# A nanobody against a hydrophobic patch with a charged rim

The site posed a problem of mixed chemistry. Leucines, a methionine and a proline offered a small nonpolar surface, but arginines and acidic residues bordered it, so a binder had to cover the middle while accommodating charges of both signs. The target was a DNA ligase OB-like domain-containing protein from Bradyrhizobium, and the binder was a nanobody. All structures were computed, and every effect on binding came from a calculated interface score rather than a measurement.

Target sequence: MEYANDLGHEGLVLRQRNHWIKVKPEETHDVTITGFFEGRGKHSGRLGYVTTAKGGVGSGFSDTERELLWAEAKAGRLVGQMIEVSCLEITLDGQFRHPFFVRMRPDKTVT

Starting nanobody: DVQLQASGGGSVQAGGSLRLSCVASQNISVFFSVGWYRQVPGSQRERVALIERDKITYAGSVEGRFTISRDNAKNSIYLQMNNLKPEDSAVYYCRALFITPYWGQGTQVTVSS

Here is the predicted structure of the unmutated complex.
Amino acid sequence: MEYANDLGHEGLVLRQRNHWIKVKPEETHDVTITGFFEGRGKHSGRLGYVTTAKGGVGSGFSDTERELLWAEAKAGRLVGQMIEVSCLEITLDGQFRHPFFVRMRPDKTVT
Amino acid sequence: DVQLQASGGGSVQAGGSLRLSCVASQNISVFFSVGWYRQVPGSQRERVALIERDKITYAGSVEGRFTISRDNAKNSIYLQMNNLKPEDSAVYYCRALFITPYWGQGTQVTVSS
């Protein structure tokens, strides 16, 4: 419906479009890395995932980031680093739901 | 570990130009924040210019006169300094940051009246 001159219909379509296409907005959270694990298969020798107080994060890393982070992990510099994580929500148990790594936050890492 | 080698400093008269270069020992990708800082004796090191992935920031005192750029294929960071003033005299340091900050050794810029 290409928006009749009726403002109500246009507003309804926009609300329906916003309502239909607006899945729950993703949240971002800053969390500290508590641990890490090597990847498998093509990511052997690279970072697989990191652990945090809100759960593991294994998606959102580029291949280059997995290599860089694995080198930092092997050098003993990864645990304690702050990262930004996007997720659908935090569960009642305080865990990420559908987490996605966004970026390192060295500007927020306390040292 | 990343080693940074800064060069291009020197002496110029006010109104002159200099181009600083900084070459990294390893590939520094878009995921590294890169920048130039400067320090005069007795003062804290101050940020001059910074590239963070999709954003470039300058100190107000150099905006419009200085231009930071990077060439990832050459592992290099540059600072073009135009219309130099005596107050721009300092040791200039490049920095690359992913987790641990890596600093160049510095290059002296001296601007005469």

Numbering is sequential along each chain and follows no antibody scheme. In the starting model, the binder's CDR3 loop covered the nonpolar surface: Leu97 lay on target Pro106, Phe98 on Leu68, Leu69 and Met104, and Ile99 on Glu72, Gln81 and Met104. In CDR1, Phe31 rested on target Thr64 and Glu65. Framework Asp1 formed a salt bridge with target Arg77, while Arg53 of CDR2 sat near the similarly charged target Arg103. Each candidate was made from, and compared with, the working design, meaning the best found up to that point.

## CDR3 and CDR1 along the target helix

Changing phenylalanine 98 to serine in CDR3 gave a large predicted loss. The ring had spanned Leu68 and Leu69 on the target helix and Met104 on a strand, whereas the serine candidate could not be placed reliably. A small polar side chain probably left that greasy surface poorly covered.

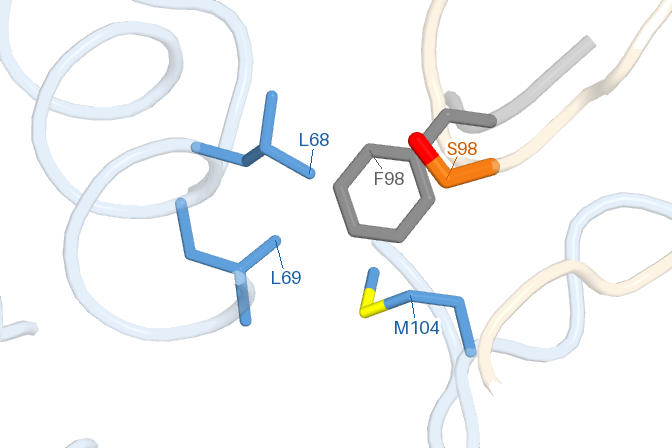
Phenylalanine 98 to serine, with the old side chain in gray, the new one in orange and target Leu68, Leu69 and Met104 in blue. Throughout, dashed lines are the polar contacts of just the one model drawn; the text goes by what most predictions agree on, which may be fewer bonds.

In CDR1, phenylalanine 31 to histidine came out behind in the prediction. Phenylalanine had leaned on target Thr64 and Glu65, and no dependable pose emerged with histidine. The edit kept a flat ring, but a smaller and more polar one, which may have been a poorer match for the carbon atoms of those side chains.

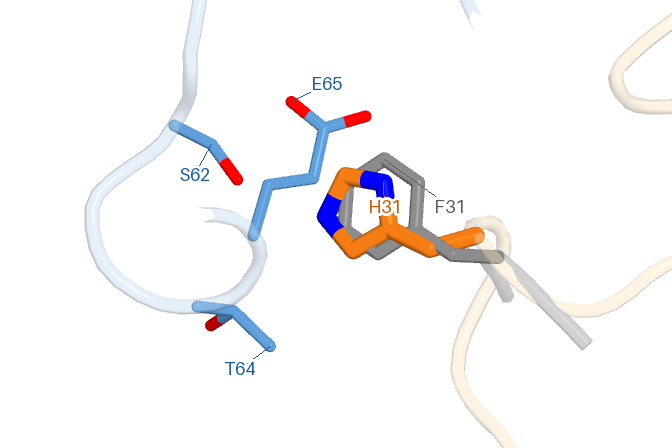
Phenylalanine 31 to histidine, beside target Ser62, Thr64 and Glu65.

The CDR3 edit of threonine 100 to tyrosine was computed to be unfavorable. Threonine had only grazed target Glu72 and Arg77, and tyrosine settled against Arg77. Aromatic rings often pair well with arginine, so the contacts did not explain the loss.

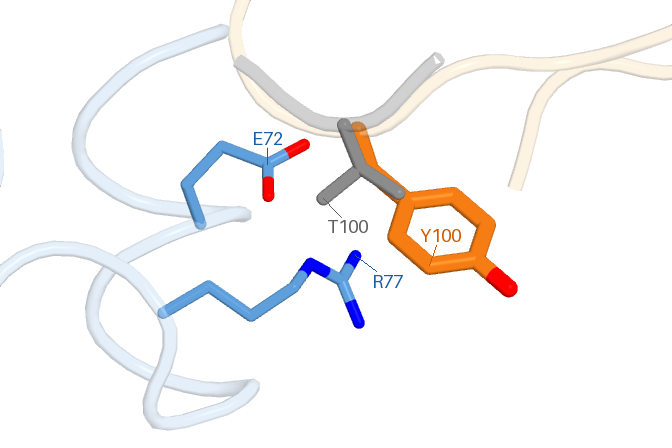
Threonine 100 to tyrosine, with target Glu72 and Arg77.

The candidate carrying phenylalanine 31 to leucine was inferior by the score. Leucine lay against the same target residues as the ring had, Thr64 and Glu65. Keeping those partners and a nonpolar character was not enough, which suggested that the breadth or flatness of phenylalanine mattered.

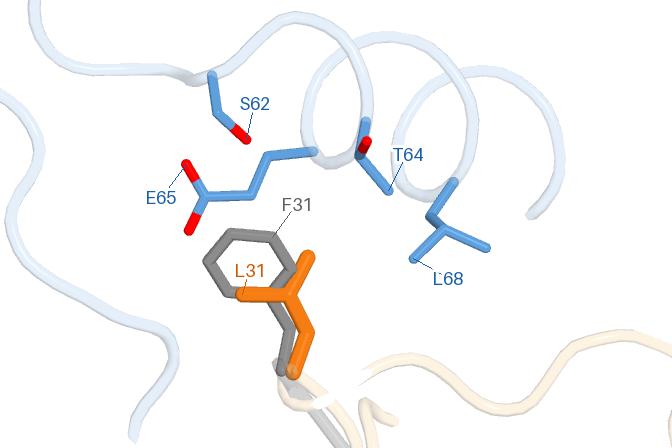
Phenylalanine 31 to leucine, near target Ser62, Thr64, Glu65 and Leu68.

Next door in CDR1, phenylalanine 32 to methionine was predicted to be harmful. The ring had made only glancing contact with target Leu68, yet with the flexible methionine the binder's placement became uncertain. So light a contact hardly explained the result; the ring may also have supported the shape of its own loop.

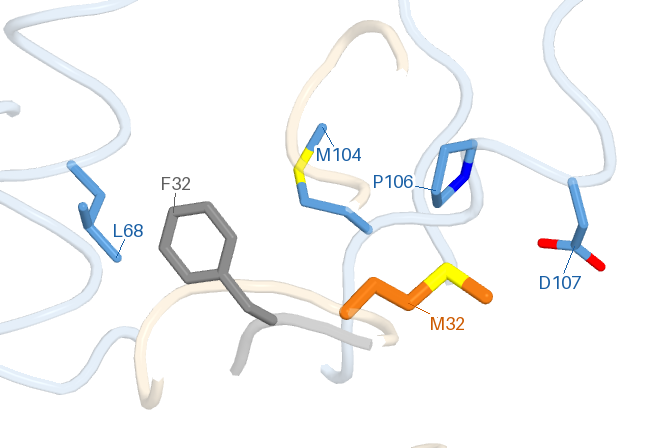
Phenylalanine 32 to methionine, laid onto the earlier design's pose, with target Leu68, Met104, Pro106 and Asp107.

Editing phenylalanine 32 to leucine put the candidate far behind in the prediction. Again a marginal contact with target Leu68 gave way to a model too uncertain to read. Since leucine and methionine are both hydrophobic, this position seemed to need something more specific, perhaps a large, rigid ring.

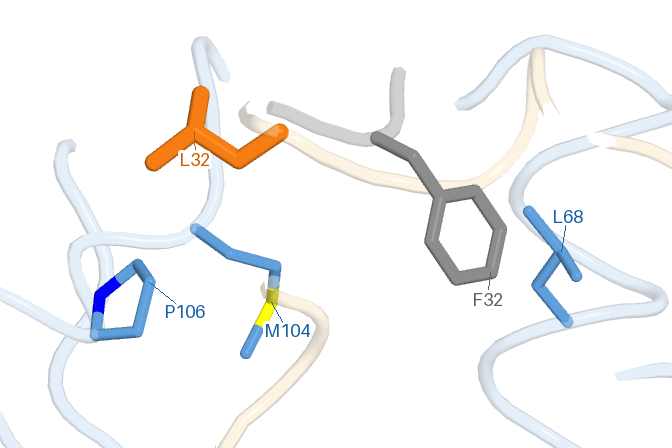
Phenylalanine 32 to leucine, superimposed on the earlier design's pose, with target Leu68, Met104 and Pro106.

Back in CDR3, phenylalanine 98 to proline was computed to be strongly unfavorable. No trustworthy arrangement replaced the ring's packing against target Leu68, Leu69 and Met104. Proline has little reach and restricts the backbone, so it may have both uncovered the patch and distorted the loop.

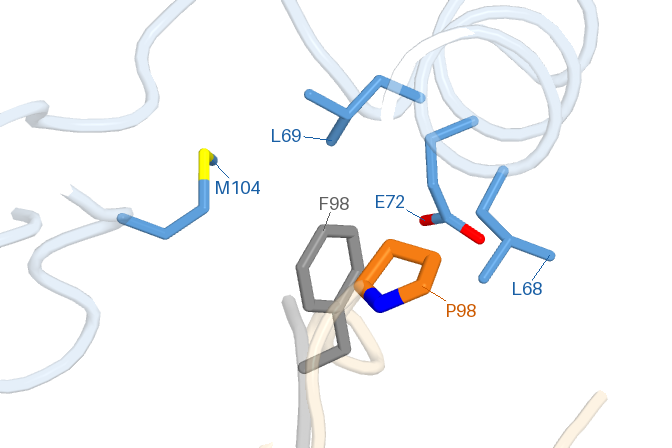
Phenylalanine 98 to proline, with target Leu68, Leu69, Glu72 and Met104.

Phenylalanine 31 to threonine brought a large predicted loss. The ring that had rested on target Thr64 and Glu65 was gone, and the complex could not be modelled with confidence. Threonine was smaller than histidine or leucine and fared worse than either, consistent with a need for bulk at this CDR1 position.

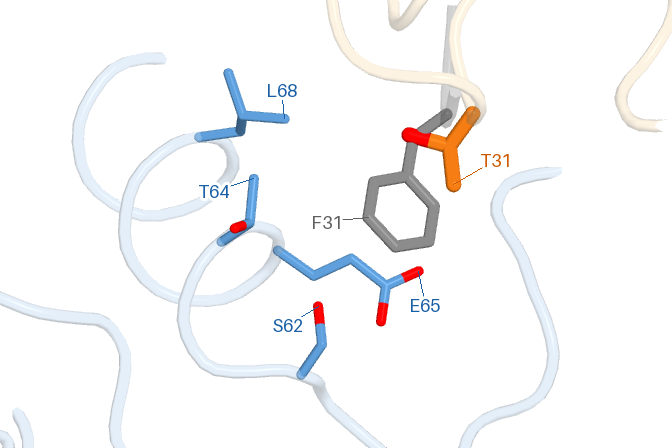
Phenylalanine 31 to threonine, laid onto the earlier design's pose, with target Ser62, Thr64, Glu65 and Leu68.

Changing phenylalanine 98 to leucine gave a predicted gain, and this candidate replaced the starting nanobody as the working design. Leucine kept the contacts with target Leu68, Leu69 and Met104, and its branched shape may have nested among those side chains better than a flat ring. Elsewhere, binder Arg53 came close to target Arg105, a meeting of like charges that was unlikely to be the source of the gain.

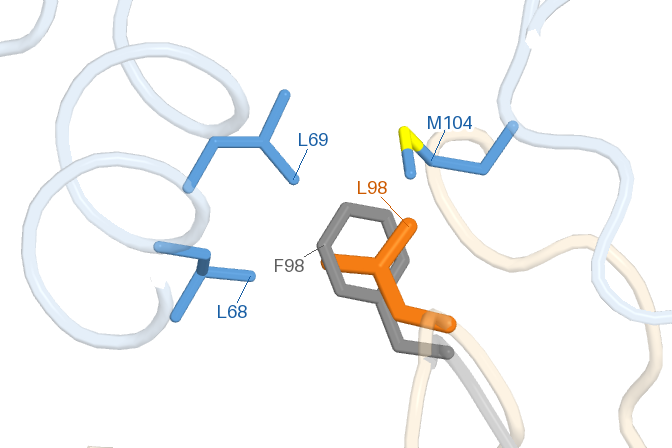
Phenylalanine 98 to leucine, with target Leu68, Leu69 and Met104.

## The rim at target Glu72 and Arg77

Threonine 100 to arginine came out ahead in the prediction and joined Leu98 in the working design. Where threonine had scarcely reached the target, arginine formed a salt bridge with Glu72 and lay along Arg77. Binder Ile99 also picked up contact with target Leu69. The salt bridge and added packing apparently outweighed the cost of bringing two positive charges together.

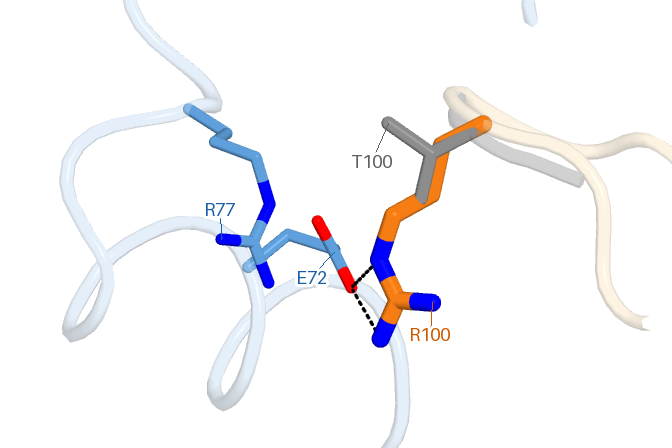
Threonine 100 to arginine, beside target Glu72 and Arg77.

A charge reversal, arginine 100 to glutamate, was predicted to be harmful. Glutamate still touched target Arg77 but made no salt bridge with it, while the bridge to Glu72 disappeared, as did the contact between binder Ile99 and target Leu69. Together with the tyrosine result, this suggested that pairing with Glu72 was worth more than simply resting on Arg77.

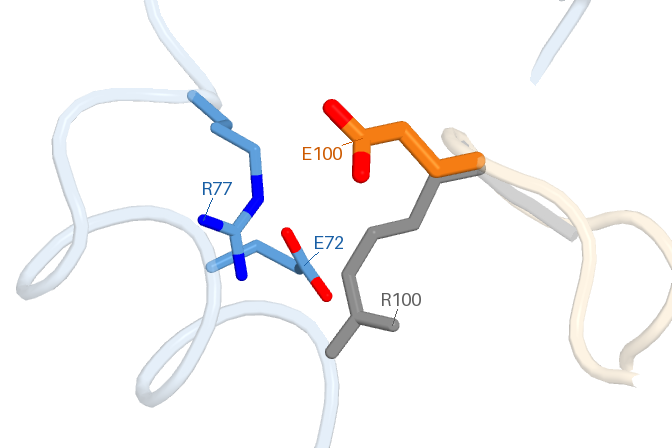
Arginine 100 to glutamate, with target Glu72 and Arg77.

## The target strand and loop around Pro106

The CDR1 edit of phenylalanine 32 to glutamine was far inferior by the score. In the working design's model, the ring now lay across target Arg105, Pro106 and Asp107, a different setting from the one at the start. Glutamine instead met Arg103, Met104 and Pro106. Binder Glu52 was no longer near the like charge of target Asp107, but any relief evidently did not offset losing the ring. Aromatic faces stack well on proline, which may have been part of its value.

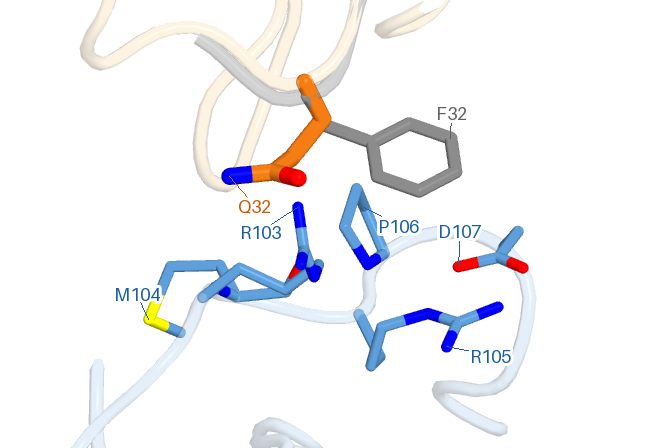
Phenylalanine 32 to glutamine, with target Arg103, Met104, Arg105, Pro106 and Asp107.

## CDR3 at target Glu72 and the nonpolar patch

Tyrosine 102 to asparagine, toward the end of CDR3, produced a large predicted loss. Tyrosine had hydrogen-bonded to target Glu72, whereas asparagine held no consistent contact with the target. Binder Phe31 also lost its contact with target Leu68. Asparagine can donate hydrogen bonds, but it was probably too short to make this one.

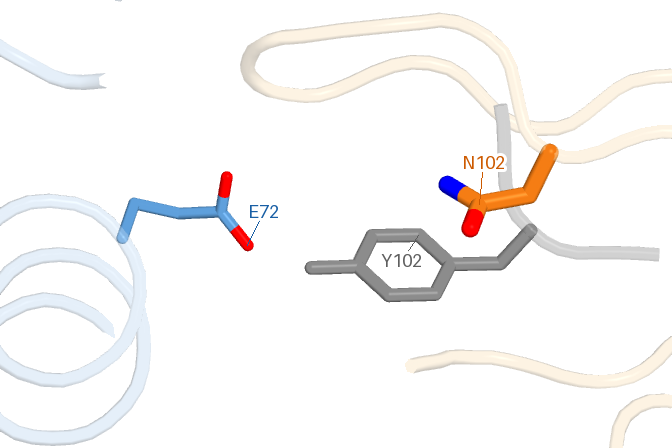
Tyrosine 102 to asparagine, shown with target Glu72.

Leucine 98 to proline was predicted to be very harmful. Leucine had covered target Leu68, Leu69 and Met104, and the proline candidate had no reliable placement. This echoed the earlier proline result, so Arg100 did not appear to compensate for poor reach or backbone geometry here.

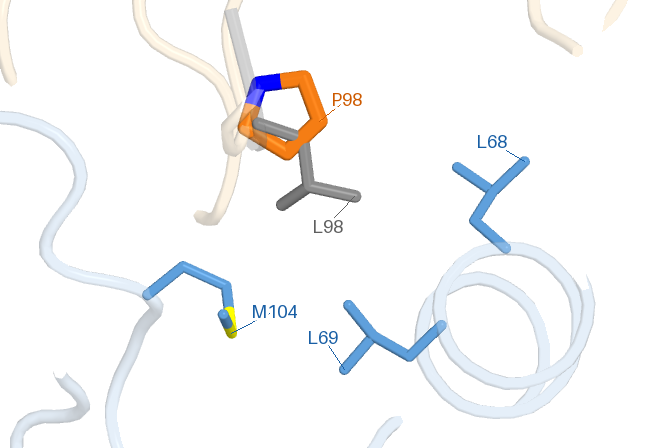
Leucine 98 to proline, overlaid on the earlier design's pose, with target Leu68, Leu69 and Met104.

## CDR2 beside target Arg103 and Arg105

Arginine 53 to phenylalanine in CDR2 was predicted to be harmless, scoring about level with the working design, and was not carried forward. Arginine had pressed against target Arg103, close to both its positive charge and that of Arg105. Phenylalanine kept the Arg103 contact without the charge, but binder Gln26 lost contact with target Leu68. These effects may have cancelled, or the repulsion may have cost little to begin with.

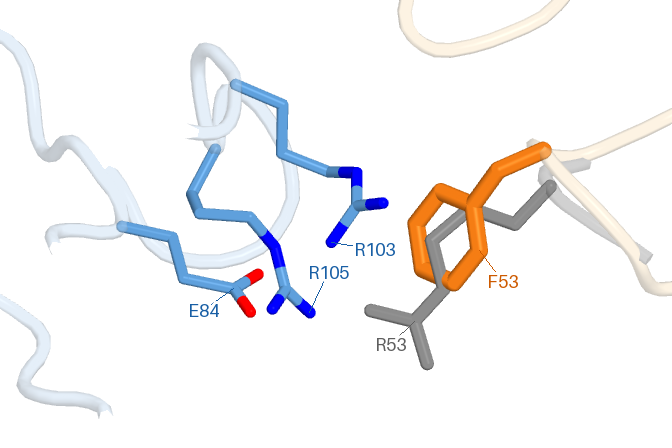
Arginine 53 to phenylalanine, near target Glu84, Arg103 and Arg105.

## The surface from target Leu68 to Pro106

Reverting leucine 98 to phenylalanine came out far behind in the prediction. The ring reached the same target residues, Leu68, Leu69 and Met104, but binder Gln26 and Phe31 both parted from Leu68. The bulkier side chain may have kept CDR1 from sharing that residue. This loss was larger than the earlier gain from leucine, hinting that the fit mattered more once Arg100 was present.

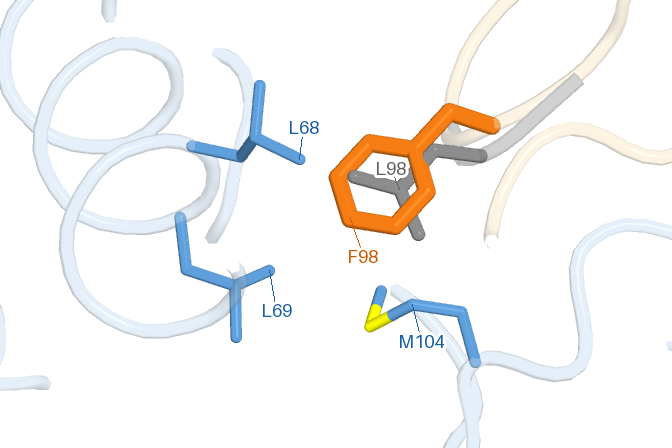
Leucine 98 to phenylalanine, with target Leu68, Leu69 and Met104.

Phenylalanine 31 to isoleucine was computed to be strongly unfavorable. By this stage the CDR1 ring rested on target Leu68 rather than Thr64 and Glu65. Isoleucine found no lasting contact with the target, and binder Leu98 lost its contact with target Leu69. Like threonine, isoleucine branches next to the backbone, and that shape may have suited this position especially poorly.

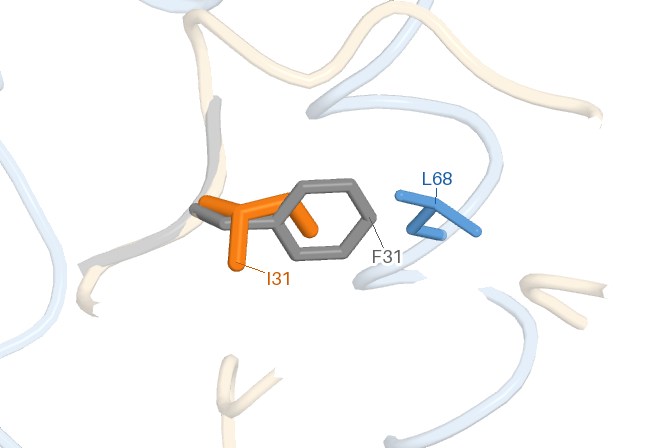
Phenylalanine 31 to isoleucine, shown with target Leu68.

Changing phenylalanine 32 to valine gave a predicted loss. Valine touched target Met104 and Pro106 but gave up the ring's contacts with Arg105 and Asp107, and binder Glu52 again left the vicinity of target Asp107. A smaller covering surface was a plausible cause, although the contacts did not explain why valine cost less than leucine had in the starting design.

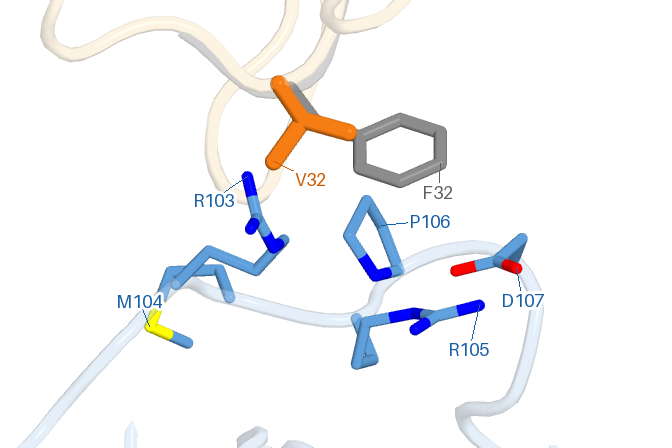
Phenylalanine 32 to valine, with target Arg103, Met104, Arg105, Pro106 and Asp107.

## The whole interface

The best design overall carried two edits, phenylalanine 98 to leucine and threonine 100 to arginine. It was far superior to the starting nanobody by the score, and its interface was predicted with confidence.

Final nanobody: DVQLQASGGGSVQAGGSLRLSCVASQNISVFFSVGWYRQVPGSQRERVALIERDKITYAGSVEGRFTISRDNAKNSIYLQMNNLKPEDSAVYYCRALLIRPYWGQGTQVTVSS

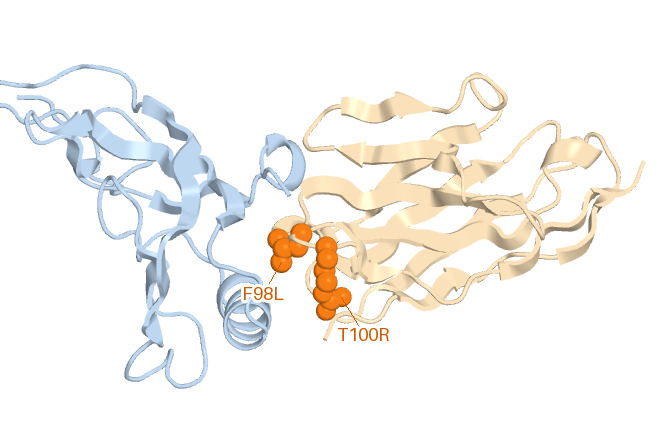
The whole final complex, with the target in pale blue, the binder in pale orange and the changed side chains, Leu98 and Arg100, as orange spheres.

The predictions favored a nonpolar stretch of CDR3, Leu97, Leu98 and Ile99, over target Leu68, Leu69, Met104 and Pro106. Of these only position 98 was varied, and it did best with a medium-sized aliphatic side chain. Binder Val2, Gln26, Asn27 and Val30 added contacts along the target helix, though their importance went untested.

At the rim, the predictions favored long side chains able to reach target Glu72: arginine at binder position 100 for a salt bridge and tyrosine at 102 for a hydrogen bond. In CDR1 they preferred phenylalanine at both 31, against target Leu68, and 32, over the target loop around Pro106. Binder position 53 accepted arginine or phenylalanine about equally.

The edits to avoid, by the score, were serine, proline or a return to phenylalanine at 98, tyrosine or glutamate at 100, shortening 102 to asparagine, and replacing either CDR1 phenylalanine with a smaller side chain, even a hydrophobic one.